Designing a minibinder against Caffeine-induced death protein 2

The target, Caffeine-induced death protein 2 from Mortierellaceae: MPAIAETTCYNLSKFRATMKSFRVLDDNIMLRLNETNTHAEAACASFFNELVAAYQKRDASIKFCLETMDKNIAVKKEKLYQDPDDYTLKDSIMTDESKRQIIANESVVEDIVRGRSLKAFQEKCALFDLPGDMQEFLDKRHG

The starting binder, 64 residues long: GIKVFIQKQKFEFPGLEIYVINFMFYDKESDEDEMTIQIVIVVETDKDGNITITITITEKRRHR

This is the structural model for those sequences.
């Protein structure tokens, strides 16, 4: 079951509210890290698992919306090919593509937010070894 | 002619503001000539009150 409904993908204020709710750990990361015994490896591992779960949920939500929108746009484009003078359909496609871009912009925000969260986590949980893919993500941000 | 659509979004987090501005250029005469200029502005404030502003400009073209 996707964490976000198809109708939410097309209601951009609802989409943003839903994504904000999935970012609560990131929004409160310093408070949560300060409450964590970051000298205990098990506590850092548990915290990291919460971060990964939050990232996976947000990734899946964005992917679901983009894939759903792409399918619906493709269907509309096929119909427009059959009747190229259907300006109502043409306007509907343009609206859908505009909404898709707004959803796609969320990925830009995700890169920035995750970089900040992982940096904060790594600074507090200094003895915890990040998985290689996440270490590579952080290393690329330092250029 | 060329149509231009502008999308502006602001995201607020503790100590972080992100602005994403998309300029989408659309050629009414050709489906192949679509370009997006994306401006991302990141405003970070550290615990000492220091502000860092990063501006990234990216051009994305629709493939020919």
């Amino acid at each position: 079951m996707p964490a976000i409904a198809e109708t939410t993908c097309y209601n951009l204020s609802k989409f943003r509210a839903t994504m904000k709710s999935f970012r609560v750990l990131d929004d409160n990361i310093m408070l949560r890290l300060n409450e964590t015994n970051t000298h205990a490896e098990a506590a850092c591992a548990s915290f990291f698992n919460e971060l990964v779960a939050a990232y996976q949920k947000r990734d899946a939500s964005i992917k679901f919306c983009l894939e759903t929108m792409d399918k619906n746009i493709a269907v509309k484009k096929e119909k427009l090919y059959q009747d190229p003078d259907d300006y109502t359909l043409k306007d509907s496609i343009m609206t859908d593509e505009s909404k898709r871009q707004i959803i796609a912009n969320e990925s830009v925000v995700e890169d920035i937010v995750r970089g900040r969260s992982l940096k904060a986590f790594q600074e507090k949980c200094a003895l915890f070894d990040l998985p290689g893919d996440m270490q590579e993500f952080l290393d690329k941000r330092h250029g | 002619g060329i149509k231009v659509f502008i999308q502006k979004q602001k995201f607020e987090f503790p100590g972080l503001e992100i602005y994403v501005i998309n300029f989408m250029f659309y050629d009414k005469e050709s489906d192949e000539d679509e370009m997006t200029i994306q401006i991302v502005i990141v405003v970070e404030t550290d615990k000492d009150g220091n502000i860092t502003i990063t501006i990234t400009i990216t051009e994305k073209r629709r493939h020919r």

The site is helical. Target M94, E97, S98, Q101, I102 and N105 form a partly polar stretch leading to a hydrophobic patch of V108, V109, I112 and V113, with R16, R23 and R116 nearby. The binder lays three strands across this surface. All structures and effects here come from computation, not experiment.

Each mutant is built on the running best, initially the starting binder. Residues belong to the binder unless marked as the target's.

Q: Is L16W/I18L/V20N harmful or helpful to the complex?

A: Very harmful, by prediction. Originally L16 rests against target I112 and R116, I18 against target V109 and I112, and V20 against target N105. The mutant sits differently, and none of these second-strand positions holds a contact. Added bulk and polarity may spoil the fit, but no single mutation can be blamed.

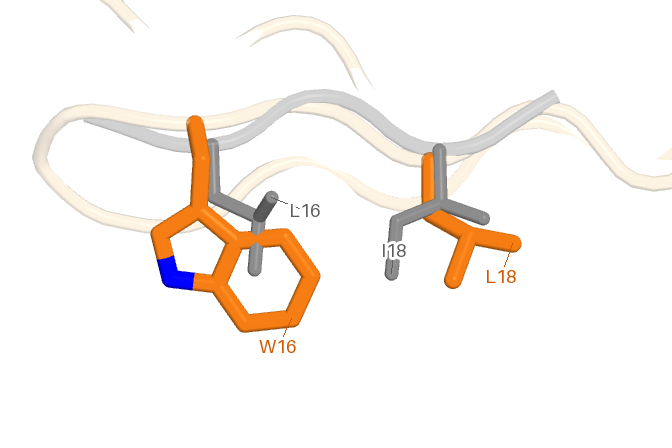
L16W and I18L, with the old binder laid onto the new pose, old side chains gray and new ones orange; target residues, otherwise blue, are too distant to draw. Each close-up shows one of several predicted models, with close polar atoms joined by dashes; the text counts only contacts that most of the models share.

Q: What verdict would you give F13H/I18N/E44K?

A: Unfavourable; predicted binding falls sharply. F13 lay against target R23, V109 and V113, while E44 only grazed target R116. The mutant cannot be placed reliably. Making both F13 and I18 more polar plausibly deprives the hydrophobic patch of its partners.

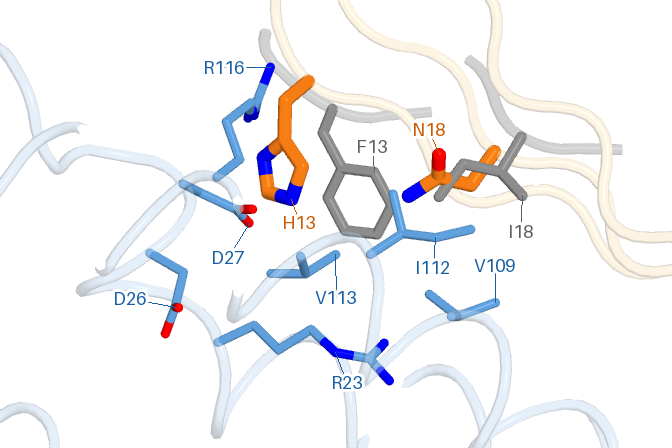
F13H and I18N laid onto the earlier pose, with target R23, V109, I112, V113 and R116.

Q: What would you expect from K10L/N22Q/E44K?

A: Expect weaker binding, likely. L10 keeps the backbone hydrogen bond to target R16. The longer Q22 hydrogen-bonds to target Q101 instead of N105, and Q7 stops packing against that glutamine. K44 loses the glancing contact with target R116. The rearranged polar contacts may contribute to the loss.

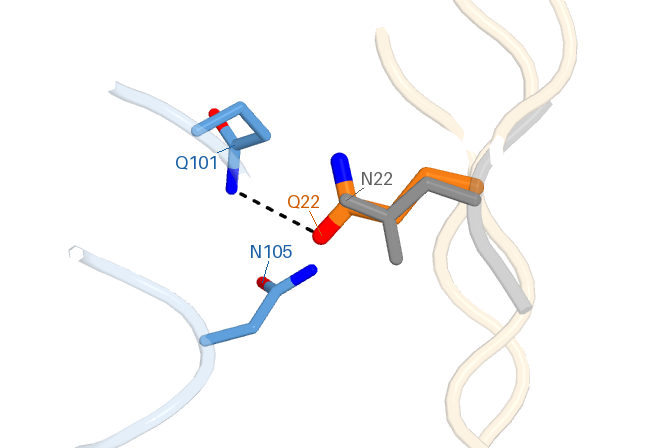
N22Q with target Q101 and N105.

Q: Where does Q7I land relative to the running best?

A: Above it in predicted binding, so Q7I is carried forward. This first-strand position trades hydrogen bonds to target S98 for packing against it, and still touches target Q101 and I102. M24 now reaches target S98 too. Isoleucine may cover this surface without the cost of stripping water from an amide.

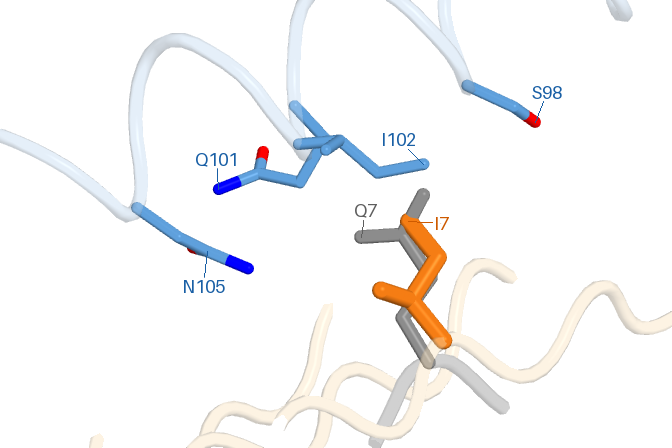
Q7I with target S98, Q101, I102 and N105.

Q: Does M24F/K28E/S30D harm or help the complex?

A: Neither; the prediction is roughly neutral. F24 keeps methionine's contact with target Q101 but not S98, and Y26 leaves target M94. In the loop, position 28 loses a backbone hydrogen bond to target K90, while position 30 stays unengaged. The lost contacts appear dispensable.

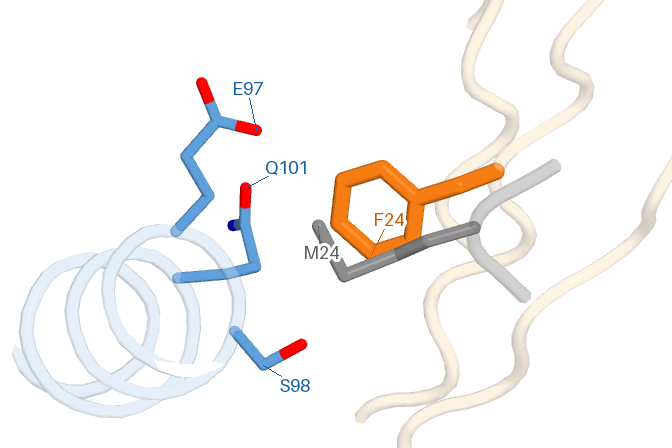
M24F with target E97, S98 and Q101.

Q: What is your verdict on F5I/I7V/Y26R?

A: Neutral; computed binding is flat. I5 meets target M94 as phenylalanine did. The smaller V7 retains target Q101 and I102 but loses S98. R26 exchanges packing on target M94 for a salt bridge to target E97. These changes may be individually small or may cancel.

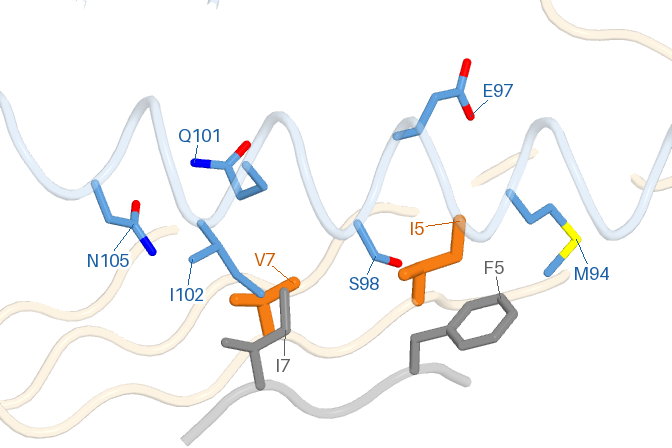
I7V and F5I with target M94, S98, Q101 and I102.

Q: What should happen if F13M is applied?

A: Expect roughly unchanged binding. Methionine keeps target V113 but gives up the ring's contacts with target R23 and V109, while E12 gains a backbone hydrogen bond to target K20. An aromatic ring seems optional here.

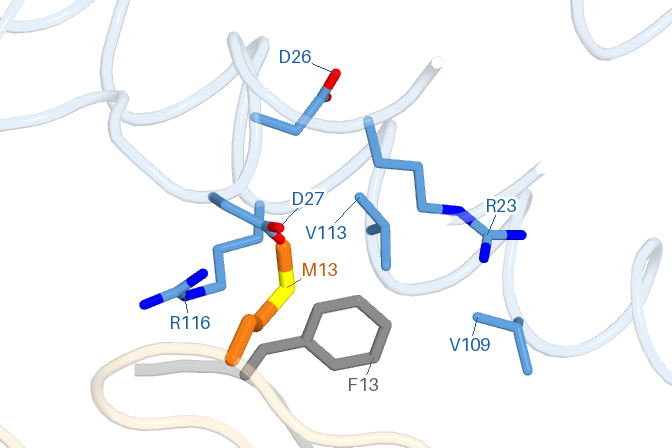
F13M with target R23, V109 and V113.

Q: Where does F5I/M24F/D31G stand against the running best?

A: On par, as modelled. Position 5 stays on target M94, and F24 again keeps target Q101 while losing S98. Loop position 31 has no lasting contact before or after.

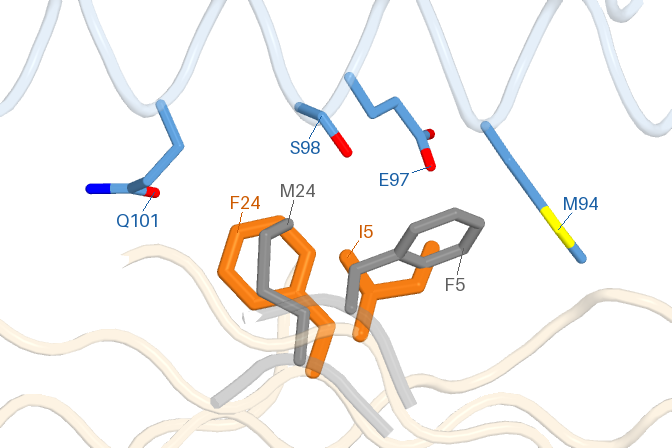
M24F and F5I with target M94, E97, S98 and Q101.

Q: Is V20I harmful or helpful?

A: Neither, by prediction. The extra carbon lets this second-strand residue reach target V108 as well as N105. There is apparently room for it, but added contact need not improve a design.

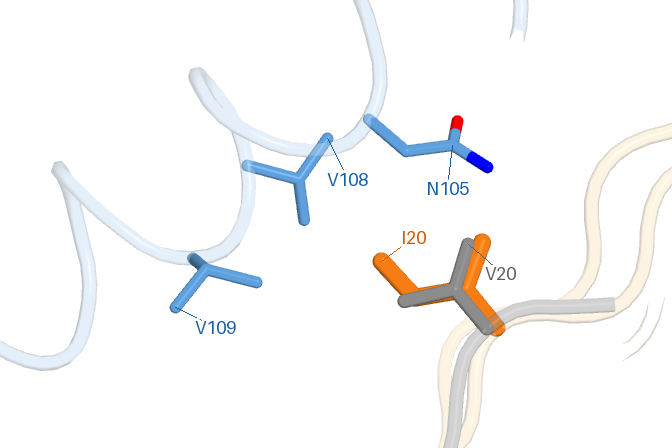
V20I with target N105, V108 and V109.

Q: How would you judge L16D for binding the target?

A: Unfavourable; predicted binding goes down. D16 and E44 both form salt bridges to target R116, but leucine's packing on target I112 disappears. F13 also leaves target R23, and P14 loses its backbone hydrogen bond to target R116. Charge pairing seems a poor substitute for hydrophobic cover here.

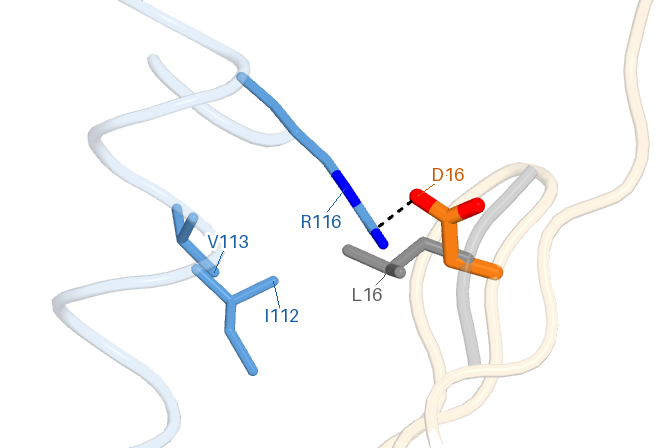
L16D with target I112, V113 and R116.

Q: What would you expect of F11K/I18M/V20Y?

A: Expect much weaker binding. F11 lay against target R16 and V109, with I18 also on the hydrophobic patch and V20 on target N105. The binder now adopts another pose, with all three positions disengaged. A charge and larger side chains probably fit this face badly, though their effects cannot be separated.

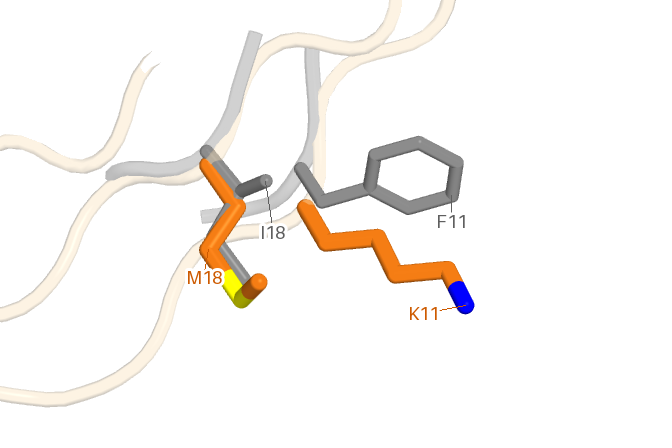
F11K and I18M, with the old binder laid onto the new pose and no target residue near enough to draw.

Q: Where does M24S land relative to the running best?

A: On par in predicted binding. Serine gives up methionine's contacts with target S98 and Q101, and Y26 leaves target M94. E34 also no longer sits near the like-charged target E97. Either that relief offsets the lost packing, or the packing matters little.

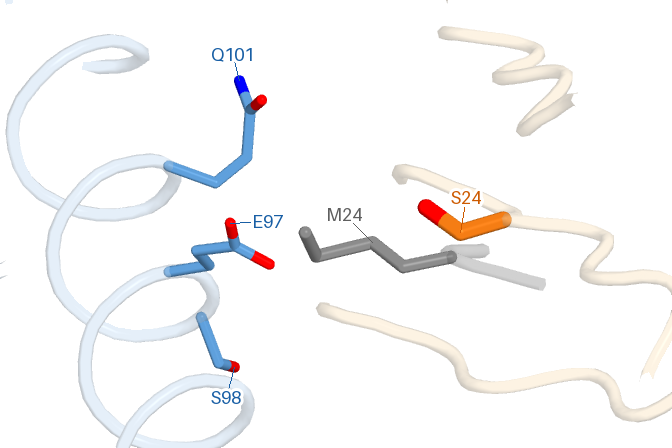
M24S with target E97, S98 and Q101.

Q: Does V42P help or harm the complex?

A: Neither; it is computed to be about neutral. Proline touches target I112 just as valine does. Lacking a backbone NH, proline often disrupts strands, yet this third-strand position appears to tolerate it.

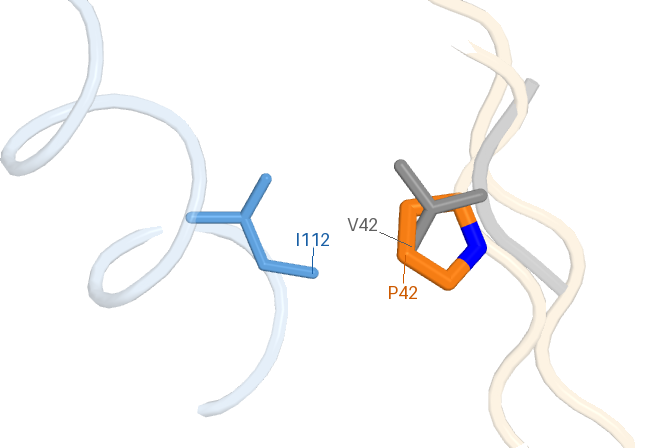
V42P with target I112.

Q: What verdict would you give F5I/I7Q/V20I?

A: Neutral; modelled binding holds level. Q7 recovers its hydrogen bonds to target S98, position 5 shifts from target M94 to S98, and I20 adds target V108. Undoing Q7I might be expected to cost something, so its companions may compensate. Isoleucine's advantage seems to depend on context.

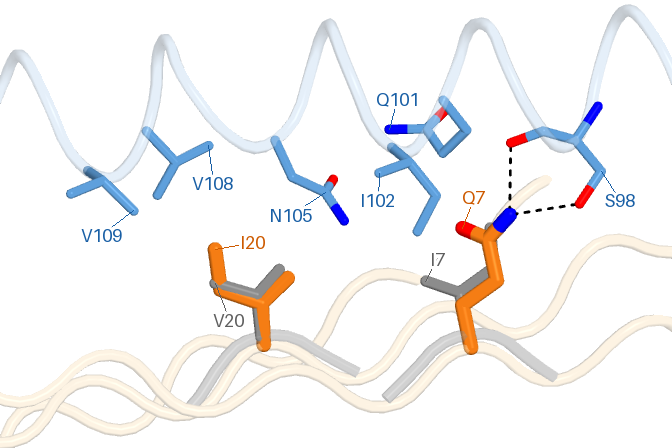
I7Q and V20I with target S98, Q101, I102, N105 and V108.

Q: What should follow from F5K/Q9M/M24S?

A: Expect about the same binding. K5 replaces packing on target M94 with a hydrogen bond to target S98. M9 loses glutamine's hydrogen bond to target N105 but lies against target R16, I102 and N105. S24 again disengages, while F11 gains target E106. Gains and losses may balance.

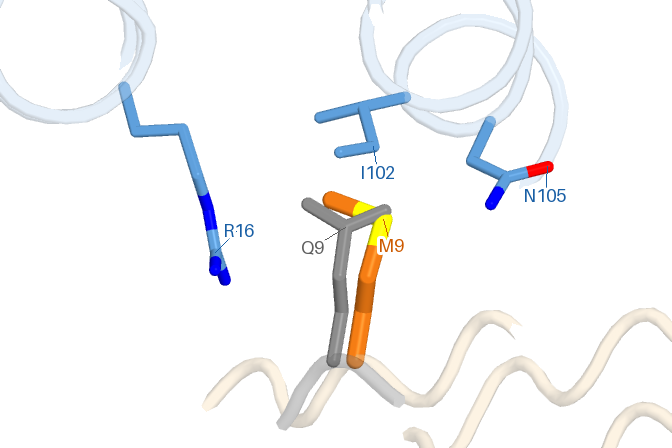
Q9M with target R16, I102 and N105.

Q: Where would you place F5I/D31G/D33L against the running best?

A: Above it, by prediction, and all three mutations are carried forward. I5 stays on target M94, which G31 now brushes, while position 33 still has no steady contact. E29 gains a backbone hydrogen bond to target K90, and E34 is no longer close to target E97.

Removing two loop acids may let the loop settle more favourably. However, F5I and D31G were neutral alongside M24F, separating E34 from target E97 brought no gain in other mutants, and D33L is untested alone. The credit belongs to the combination.

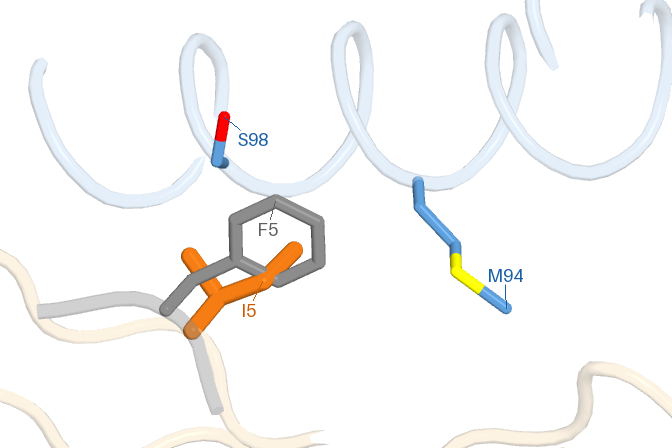
F5I with target M94 and S98.

Q: Is K3L/I7H/M24Q harmful or helpful?

A: Harmful, as predicted. L3 keeps contact with target M94 but cannot make lysine's salt bridge to target D91. H7 retains target S98 and Q101 but loses I102, and Q24 only skims target E97, S98 and Q101, where methionine packed. Since serine was tolerated at 24, positions 3 and 7 are the likelier causes.

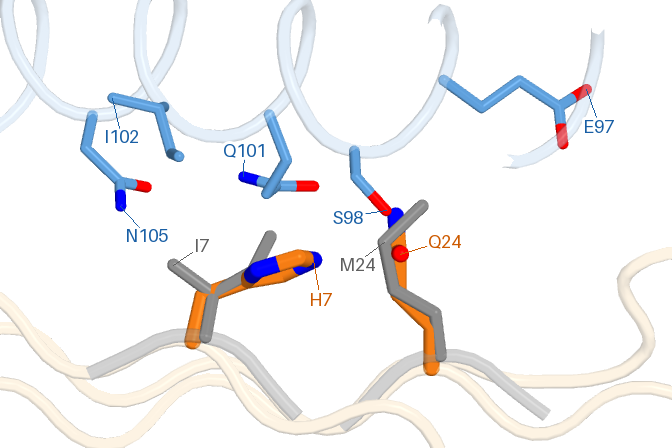
I7H and M24Q with target E97, S98, Q101 and I102.

Q: What is your verdict on Q9F/K10W/P14W?

A: Unfavourable; predicted binding drops steeply. Position 9 moves from target I102 and N105 to E106 and V109, and W10 loses the backbone hydrogen bond to target R16. In the loop, W14 keeps its backbone bond to target R116 and adds target D26 and I29. Meanwhile K3 loses target D91, I5 loses target M94, and I7 loses target S98. The three large rings seem to push the first strand out of position.

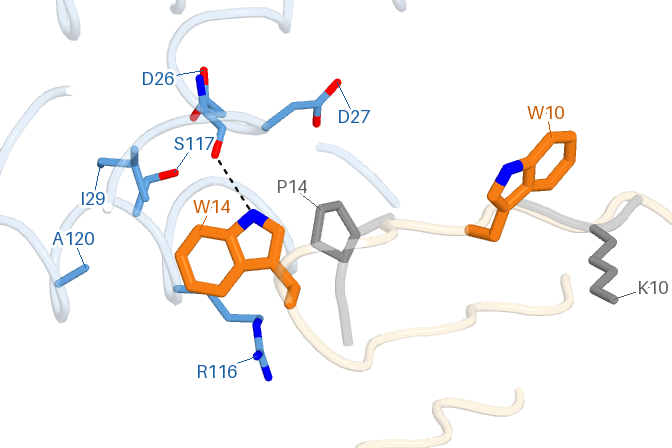
P14W and K10W with target D26, D27, I29 and R116.

The best design overall carries F5I/Q7I/D31G/D33L. It is predicted to bind far better than the start, with a confidently modelled interface.

Its sequence: GIKVIIIKQKFEFPGLEIYVINFMFYDKESGELEMTIQIVIVVETDKDGNITITITITEKRRHR

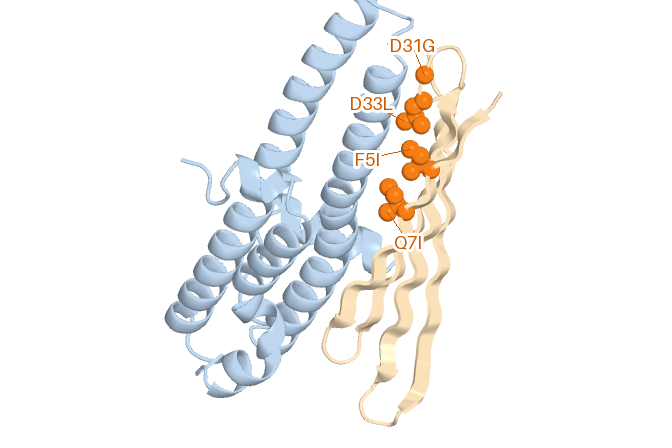
The whole final complex, with the target pale blue, the binder pale orange and side chains that differ from the start as orange spheres.

What, then, does this target want? The predictions favour a nonpolar face, made of F11, F13, L16 and I18, over target V109, I112 and V113, with V40 and V42 alongside on target V108 and I112. Methionine serves at 13, proline at 42, and valine or isoleucine at 20. Around target N105, the best design keeps hydrogen bonds from Q9, N22 and Q38, although methionine at 9 is tolerated in combination.

Toward the other end, the predictions favour isoleucine at 7, against target S98, Q101 and I102, and I5 together with a less acidic loop at 31 and 33. K3 pairs with target D91 and may be worth keeping. Positions 5 and 24 accept varied side chains.

The predictions argue against aspartate at 16, even with a salt bridge on offer, and against the combinations that put polar or charged residues at 11, 13, 18 or 20 or crowd large rings into 9, 10 and 14. Most of those warnings come from grouped mutations, so they apply more firmly to the binding face than to any one residue.